User: A tyrosine on one of the target's strands lies amid a site rich in acidic residues. The target is an enoyl-CoA hydratase/isomerase family protein from Halobacteria, and the binder is a 63-residue minibinder.

Target: MVDANFTVEDGIARIELDRPEALNAVEMPTKRAIIERVRSYEDDDGVRVVVFRSAGDAFCAGGDLQEVVEHDFALEPFTDSWEELFEAMMNLGKPTVARIDGYTLGGGFDLMLHTDIPIAAADAQLGQPEVGLGIVNHFSPPMLQEKVGLTKTLDMMLTGEMISGEEAARLGLVARSVPPEELDEEVDAVAESLAAKSPRVLRKLKNGIHATAEMSPRASRSYLEAVALDAARNDPDYREGVEAQLEDREPEWK

Starting binder: MTKEEKIAEIRSLFDQIVEKAEKGDDKRVKTLASHRILILPSVNPRQAEIQLDRHIKILRKVV

Predicted complex (target, then binder):
């Protein structure tokens, strides 16, 4: 059974986990459906931004532990499917936004870490508690260390304790936090803003920023200069953007 | 409620969820009950009151 809803409206694809009675824990068929959709969005001109969200009061509490028991504790299929999902998300040349509310744990925490712009309710509960199951999670540490530094990464990974969405924003682990009642409005505003931008420019920025993340600032700037000049010379959206501004009109992206 | 009272309430709500899972055959309730091991270690006095309040809010809806 696939417990997810997929919609596309006005350039915004929404992937909604829909198993709220289980805190949106995901089963293998749901993961496979999400992988196929994320891959399909790369070549779909109707999709300019992807929003991950969930029904109910949890984003995703991770994989389904009952499913692990049913597979006689063989962990490889589950880690392989998560790896495949995160690879699809990292290879997507379109921005991803996550609506983070309630519990965001385990594989759900890893899912959030692989979105470009996670936005959290201030009272959301975020963490990687799989240490309590005897699991050595290998997805979180490199992502966390890049964002919050070694000591906080060790704290979160070894204790398994959750932090709030507000603390996650202070640490730079999510892009921002808002009061829970403002979460939908903020997520929609960010997604709409992204959908209104040149998809070619956003692709180049996303890919360039990720490609240079571990470079020195000087090296990163040199790499991105080549990207910028190629775009200015060969991408029609630069000329359109400048002309629209000078003509006081909305740009029409090609 | 004090922090200690909130912590006790959260633990009581999970006890109810586990009991519900033991009495039925609903896989979703059993999956929820299995998350007790992942969630309860964070339910302690070091957690901020806003987080303790959110635990209670979520768990009351699913009991």
């Amino acid at each position: 059974m696939v417990d997810a809803n997929f919609t596309v409206e006005d350039g915004i694809a929404r992937i909604e986990l829909d198993r709220p009675e289980a805190l949106n824990a995901v089963e293998m068929p749901t993961k496979r459906a999400i992988i196929e959709r994320v891959r399909s969005y790369e070549d779909d001109d109707g999709v300019r931004v992807v929003v991950f969200r969930s029904a109910g009061d949890a984003f995703c509490a991770g994989g389904d532990l009952q499913e692990v028991v049913e597979h006689d504790f063989a962990l490889e299929p589950f880690t392989d499917s998560w790896e495949e999902l995160f690879e699809a998300m990292m290879n997507l040349g379109k921005p991803t936004v996550a609506r983070i509310d309630g519990y965001t744990l385990g594989g759900g925490f890893d899912l959030m870490l692989h979105t470009d712009i996670p936005i959290a309710a201030a009272d959301a509960q975020l963490g990687q508690p799989e240490v309590g199951l005897g699991i050595v999670n290998h997805f979180s540490p490199p992502m966390l260390q890049e964002k919050v530094g070694l000591t906080k990464t060790l704290d979160m990974m070894l204790t398994g304790e959750m932090i709030s969405g507000e603390e996650a924003a202070r640490l730079g682990l999510v892009a921002r936090s808002v009061p829970p009642e403002e979460l939908d409005e903020e997520v929609d505003a960010v997604a709409e803003s992204l959908a209104a931008k040149s998809p070619r420019v956003l692709r180049k920025l996303k890919n360039g920023i990720h490609a240079t993340a571990e470079m020195s600032p000087r090296a990163s700037r040199s790499y991105l200069e080549a990207v910028a000049l190629d775009a200015a010379r060969n991408d029609p959206d630069y000329r359109e953007g400048v002309e629209a501004q000078l003509e006081d009109r909305e740009p029409e992206w090609k | 409620m004090t922090k200690e009272e909130k912590i006790a309430e959260i633990r009581s709500l999970f006890d109810q969820i586990v009991e519900k899972a033991e009495k039925g055959d609903d896989k979703r309730v059993k999956t929820l009950a299995s998350h007790r091991i992942l969630i309860l270690p964070s339910v302690n006095p070091r957690q901020a009151e806003i987080q303790l309040d959110r635990h209670i809010k979520i768990l009351r809806k699913v009991v």

How do they meet?

Advisor: That tyrosine, target Tyr103, touches Ile39 on the binder's second helix and His55 and Ile58 on its third. Binder lysines and arginines pair with the surrounding acids. All structures and binding effects here are computed, not measured.

User: Should the binder swap Ile39→Phe be avoided?

Advisor: Yes, predicted binding drops sharply. Ile39 nestles against target Tyr103, Leu105 and Met162, and the mutant has no reliable placement. A rigid ring is probably too bulky for this hydrophobic patch.

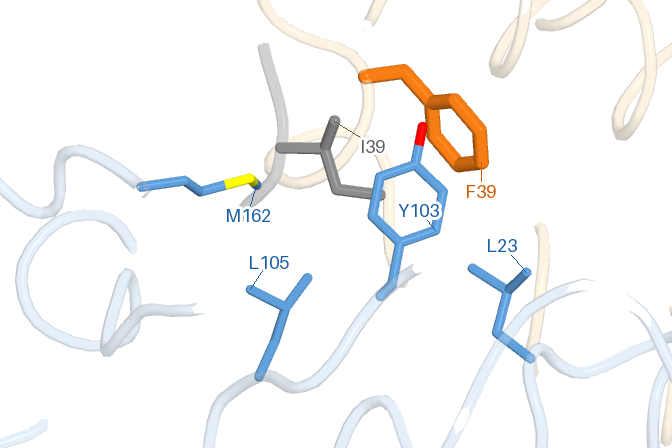
Ile39→Phe, with the old side chain gray, the new one orange, and target Leu23, Tyr103, Leu105 and Met162 blue. Each close-up shows one of several predicted models, with close polar atoms joined by dashes; some don't hold up in repeat predictions, and the text doesn't count them.

User: Say whether Ile39→Tyr + Gln51→Asn raises binding.

Advisor: It doesn't; modelled binding falls steeply, leaving the docking uncertain. Position 39 again receives a ring, while the shorter asparagine on helix 3 may miss Gln51's hydrogen bonds to target Gln125. Either could be responsible.

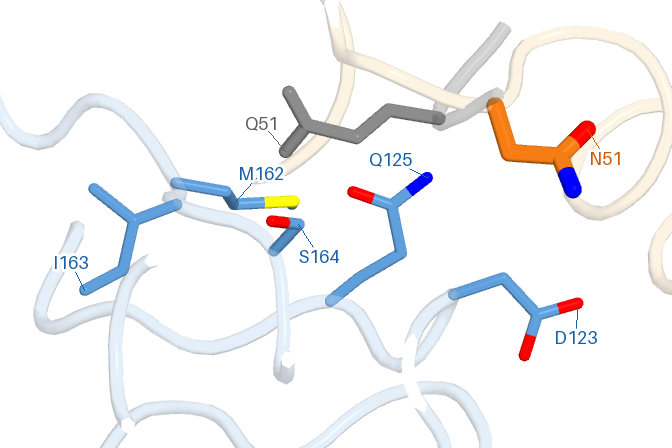
Gln51→Asn, overlaid on the earlier pose, near target Gln125, Ile163 and Ser164.

User: Is Arg54→Trp an improvement or a regression over the current lead?

Advisor: A large predicted regression. On helix 3, Arg54 forms salt bridges with target Asp101 and Asp123. Tryptophan brings bulk without charge, which may be why the mutant finds no convincing fit.

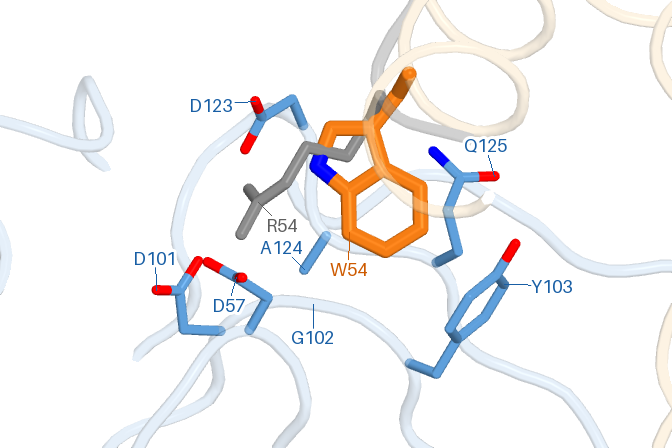
Arg54→Trp beside target Asp57, Asp101 and Asp123.

User: Suppose Arg28→Tyr + Leu59→Pro is introduced. What happens to binding?

Advisor: It is expected to weaken greatly, with no dependable pose. Tyrosine cannot keep the salt bridges from Arg28, on helix 2, to target Asp3 and Glu21. Binder Leu59 only grazes target Tyr103, but proline there could distort helix 3.

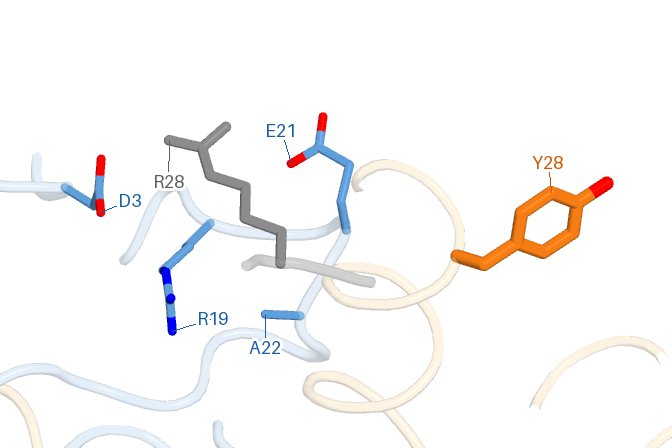
Arg28→Tyr, overlaid on the earlier pose, near target Asp3, Arg19 and Glu21.

User: Is binding diminished in the Leu32→Ile + Lys61→Tyr mutant?

Advisor: Yes, severely in the prediction, and the new contacts are unclear. Leu32 on helix 2 rests against target Leu23, and Lys61 on helix 3 pairs with target Asp57. The lost charge may matter, as may isoleucine's branching close to the backbone.

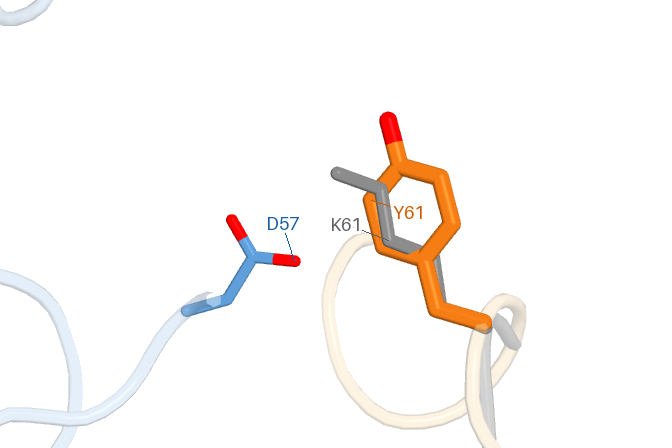
Lys61→Tyr, overlaid on the earlier pose, beside target Asp57.

User: Should Lys27→Arg + Lys30→Asn be avoided?

Advisor: Yes, computed binding drops. On helix 2, Lys27 bridges target Glu27 and Glu70, while Lys30 leans on target Gln66. Arginine keeps the charge but changes its geometry, and asparagine has less reach. Without a trustworthy pose, the cause stays open.

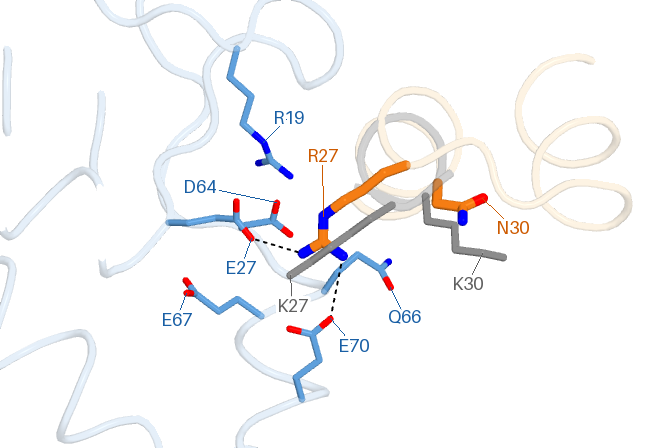
Lys27→Arg + Lys30→Asn near target Glu27, Gln66 and Glu70.

User: Say whether Thr31→Asn raises binding.

Advisor: It doesn't; it lowers predicted binding. Thr31 on helix 2 touches target Ala22 and hydrogen-bonds to target Asp64. The mutant's placement is uncertain, but an amide may poorly replace threonine's compact pairing of methyl and hydroxyl.

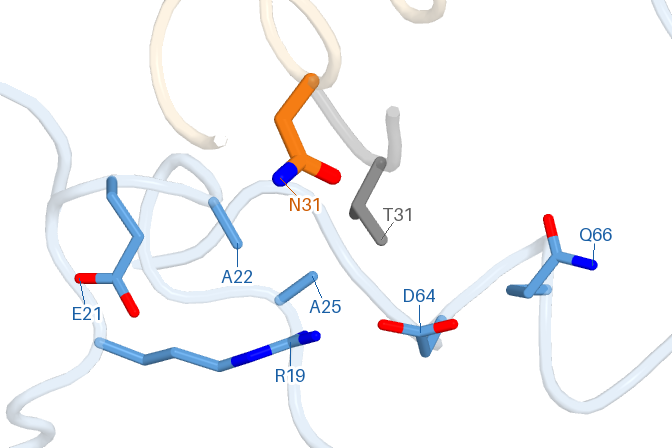
Thr31→Asn beside target Ala22 and Asp64.

User: Is Ser34→Pro an improvement or a regression?

Advisor: A major regression in modelled binding, with no settled docking. Ser34 lies against target Leu65. Proline lacks the backbone hydrogen that a helix needs, so it probably disturbs helix 2 and the contacts along it.

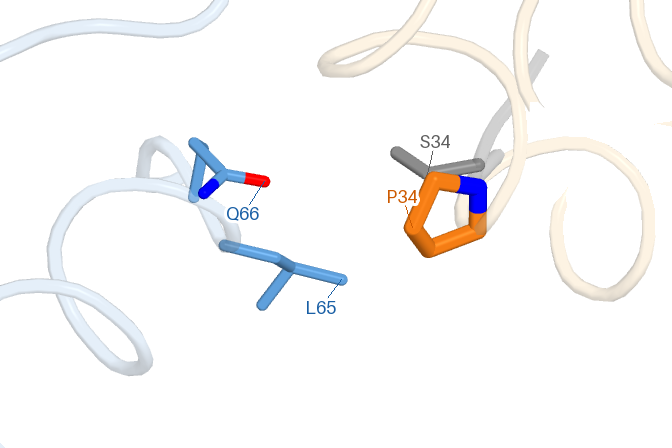
Ser34→Pro beside target Leu65 and Gln66.

User: Suppose the binder takes His35→Tyr + Val62→His. What happens?

Advisor: Binding is predicted to improve greatly, and this mutant replaces the starting binder as the current lead. His35 on helix 2 touches only target Ala61; tyrosine also reaches target Ala25 and hydrogen-bonds to the backbone of Gly63. On helix 3, His62 meets target Glu21, where valine has no lasting contact. Tyrosine's longer reach plausibly anchors the target loop, but neither swap is tested alone.

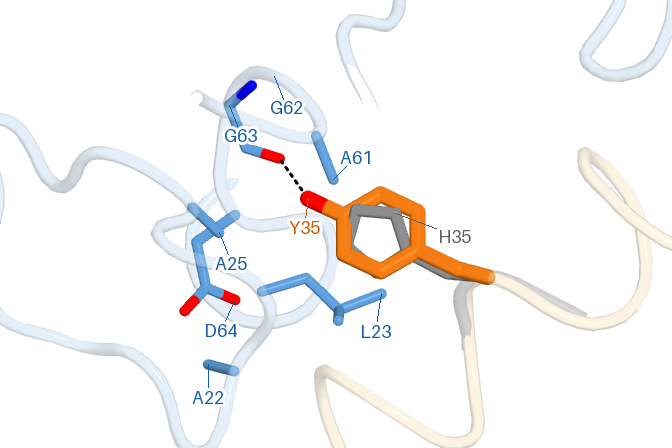
His35→Tyr among target Ala25, Ala61 and Gly63.

User: Is binding diminished in the Arg46→His mutant?

Advisor: No, predicted binding is about the same, and the current lead stays. This binder loop position loses its salt bridge to target Glu161, while binder Arg28 gains one to target Asp3 but nears the like-charged Arg19. The loop's bridge may be dispensable, or its loss offset.

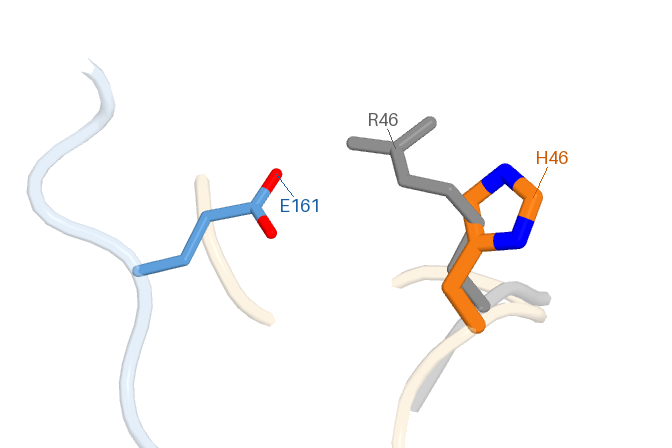
Arg46→His beside target Glu161.

User: Should Gln51→Met be avoided?

Advisor: No, it boosts predicted binding and joins the current lead. Methionine gives up the hydrogen bonds to target Gln125, still rests against Gln125, Ile163 and Ser164, and adds Met162. Binder Ser42 shifts its hydrogen bond from the backbone of target Met162 to that of Gly160, and binder Arg54 now touches target Gln125. Flexible, nonpolar packing seems worth more here than the amide's bonds.

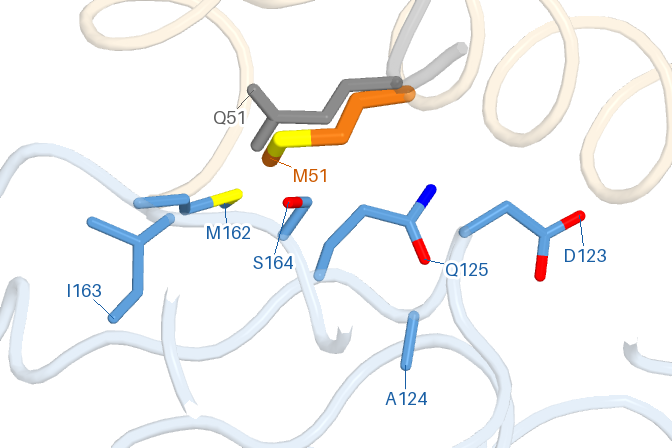
Gln51→Met among target Gln125, Met162, Ile163 and Ser164.

User: Say whether Leu32→Trp raises binding.

Advisor: It doesn't; computed binding falls. Tryptophan keeps target Leu23 and adds Glu21 and Ala22. However, binder His62 leaves target Glu21, and binder Arg54 loses its hydrogen bond to the backbone of target Asp57. The large ring may nudge helix 3 out of place.

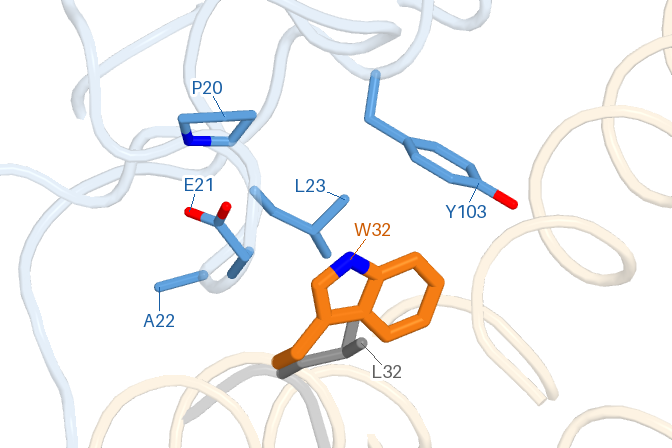
Leu32→Trp near target Glu21, Ala22 and Leu23.

User: Is Arg54→Gln + Ile58→Phe an improvement or a regression over the current lead?

Advisor: A steep predicted regression. Gln54 hydrogen-bonds to target Gln125 but forfeits the salt bridges to Asp101 and Asp123 and the bond to Asp57's backbone. Phe58 keeps target Asp57 and Tyr103 and adds Leu23, while binder Ile39 loses target Met162. Lost charge would also fit Arg54→Trp, though phenylalanine may contribute.

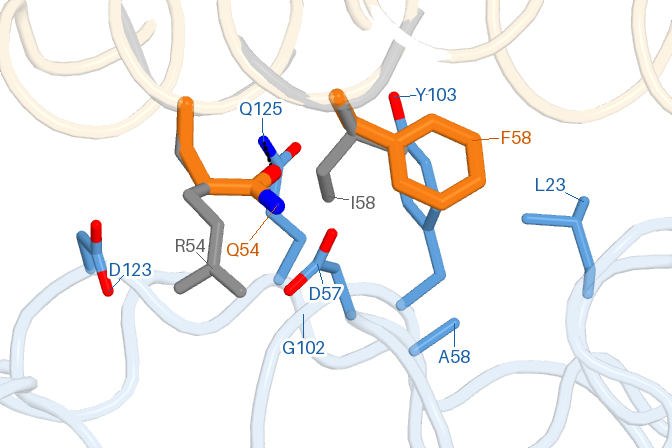
Arg54→Gln + Ile58→Phe near target Leu23, Asp57, Tyr103, Asp123 and Gln125.

User: Suppose Leu32→Trp + Pro45→Glu is introduced. What happens to binding?

Advisor: It is expected to weaken. Trp32 spreads beyond target Leu23 to Glu21, Ala22 and Tyr103, while binder loop position 45 makes no stable contact either way. Binder Ser34 and Ile39 lose target Leu65 and Met162, respectively. Again, tryptophan's extra contacts seem to cost others.

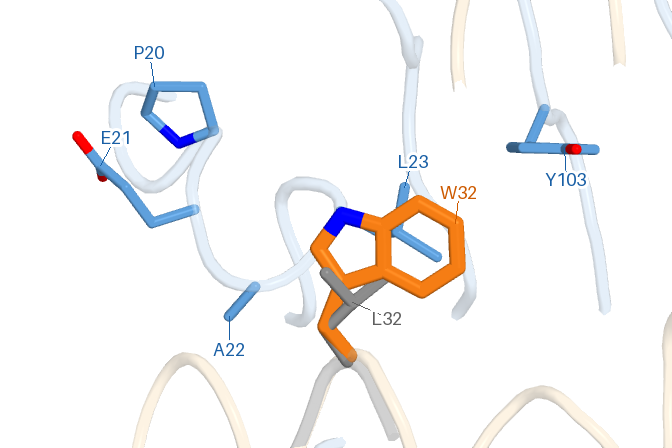
Leu32→Trp beside target Glu21, Ala22, Leu23 and Tyr103.

User: Is binding diminished in the Leu32→Phe + Ile50→Asn mutant?

Advisor: No, modelled binding is roughly level, and neither swap is kept. Phe32 still meets target Leu23, and Asn50 on helix 3 still meets target Asp123. Binder His62 loses target Glu21, perhaps balanced by binder Lys27 and Arg28 reaching target Gln66 and Ala22.

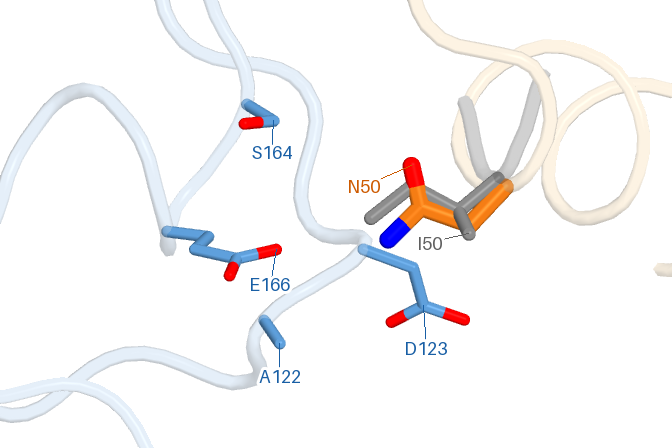
Ile50→Asn near target Asp123, Ser164 and Glu166.

User: Which design comes out best?

Advisor: The one carrying His35→Tyr + Gln51→Met + Val62→His, predicted to bind far better than the start.

Final binder: MTKEEKIAEIRSLFDQIVEKAEKGDDKRVKTLASYRILILPSVNPRQAEIMLDRHIKILRKHV

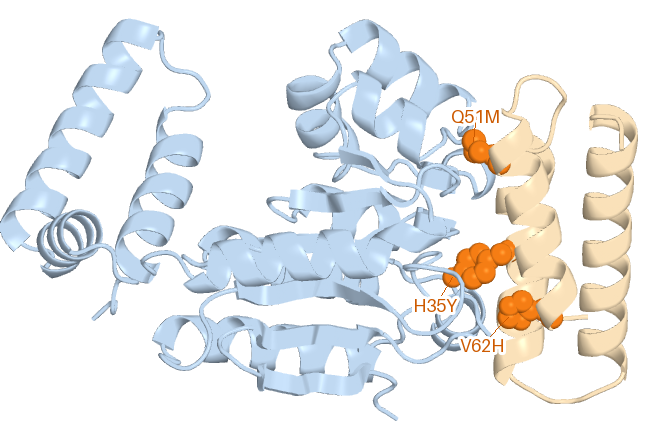
The final complex, with the target pale blue, the binder pale orange, and binder Tyr35, Met51 and His62 as orange spheres.

User: What does this target want from a binder?

Advisor: The predictions favor snug nonpolar packing flanked by positive charges. That means binder Ile39 against target Tyr103, Leu105 and Met162, a flexible methionine at binder position 51, and binder Arg54 between target Asp101 and Asp123. Binder Tyr35 and His62 are favored as a pair, reaching target Gly63 and Glu21, and a compact binder Thr31 suits target Asp64. Binder Lys27, Arg28 and Lys61 look worth keeping for their salt bridges, though each changes only alongside another swap.

Binder positions 46 and 50 appear more forgiving. The predictions disfavor aromatic rings at 39, uncharged replacements at 54, prolines within the contacting helices, and tryptophan at 32, where leucine suffices and phenylalanine seems tolerated.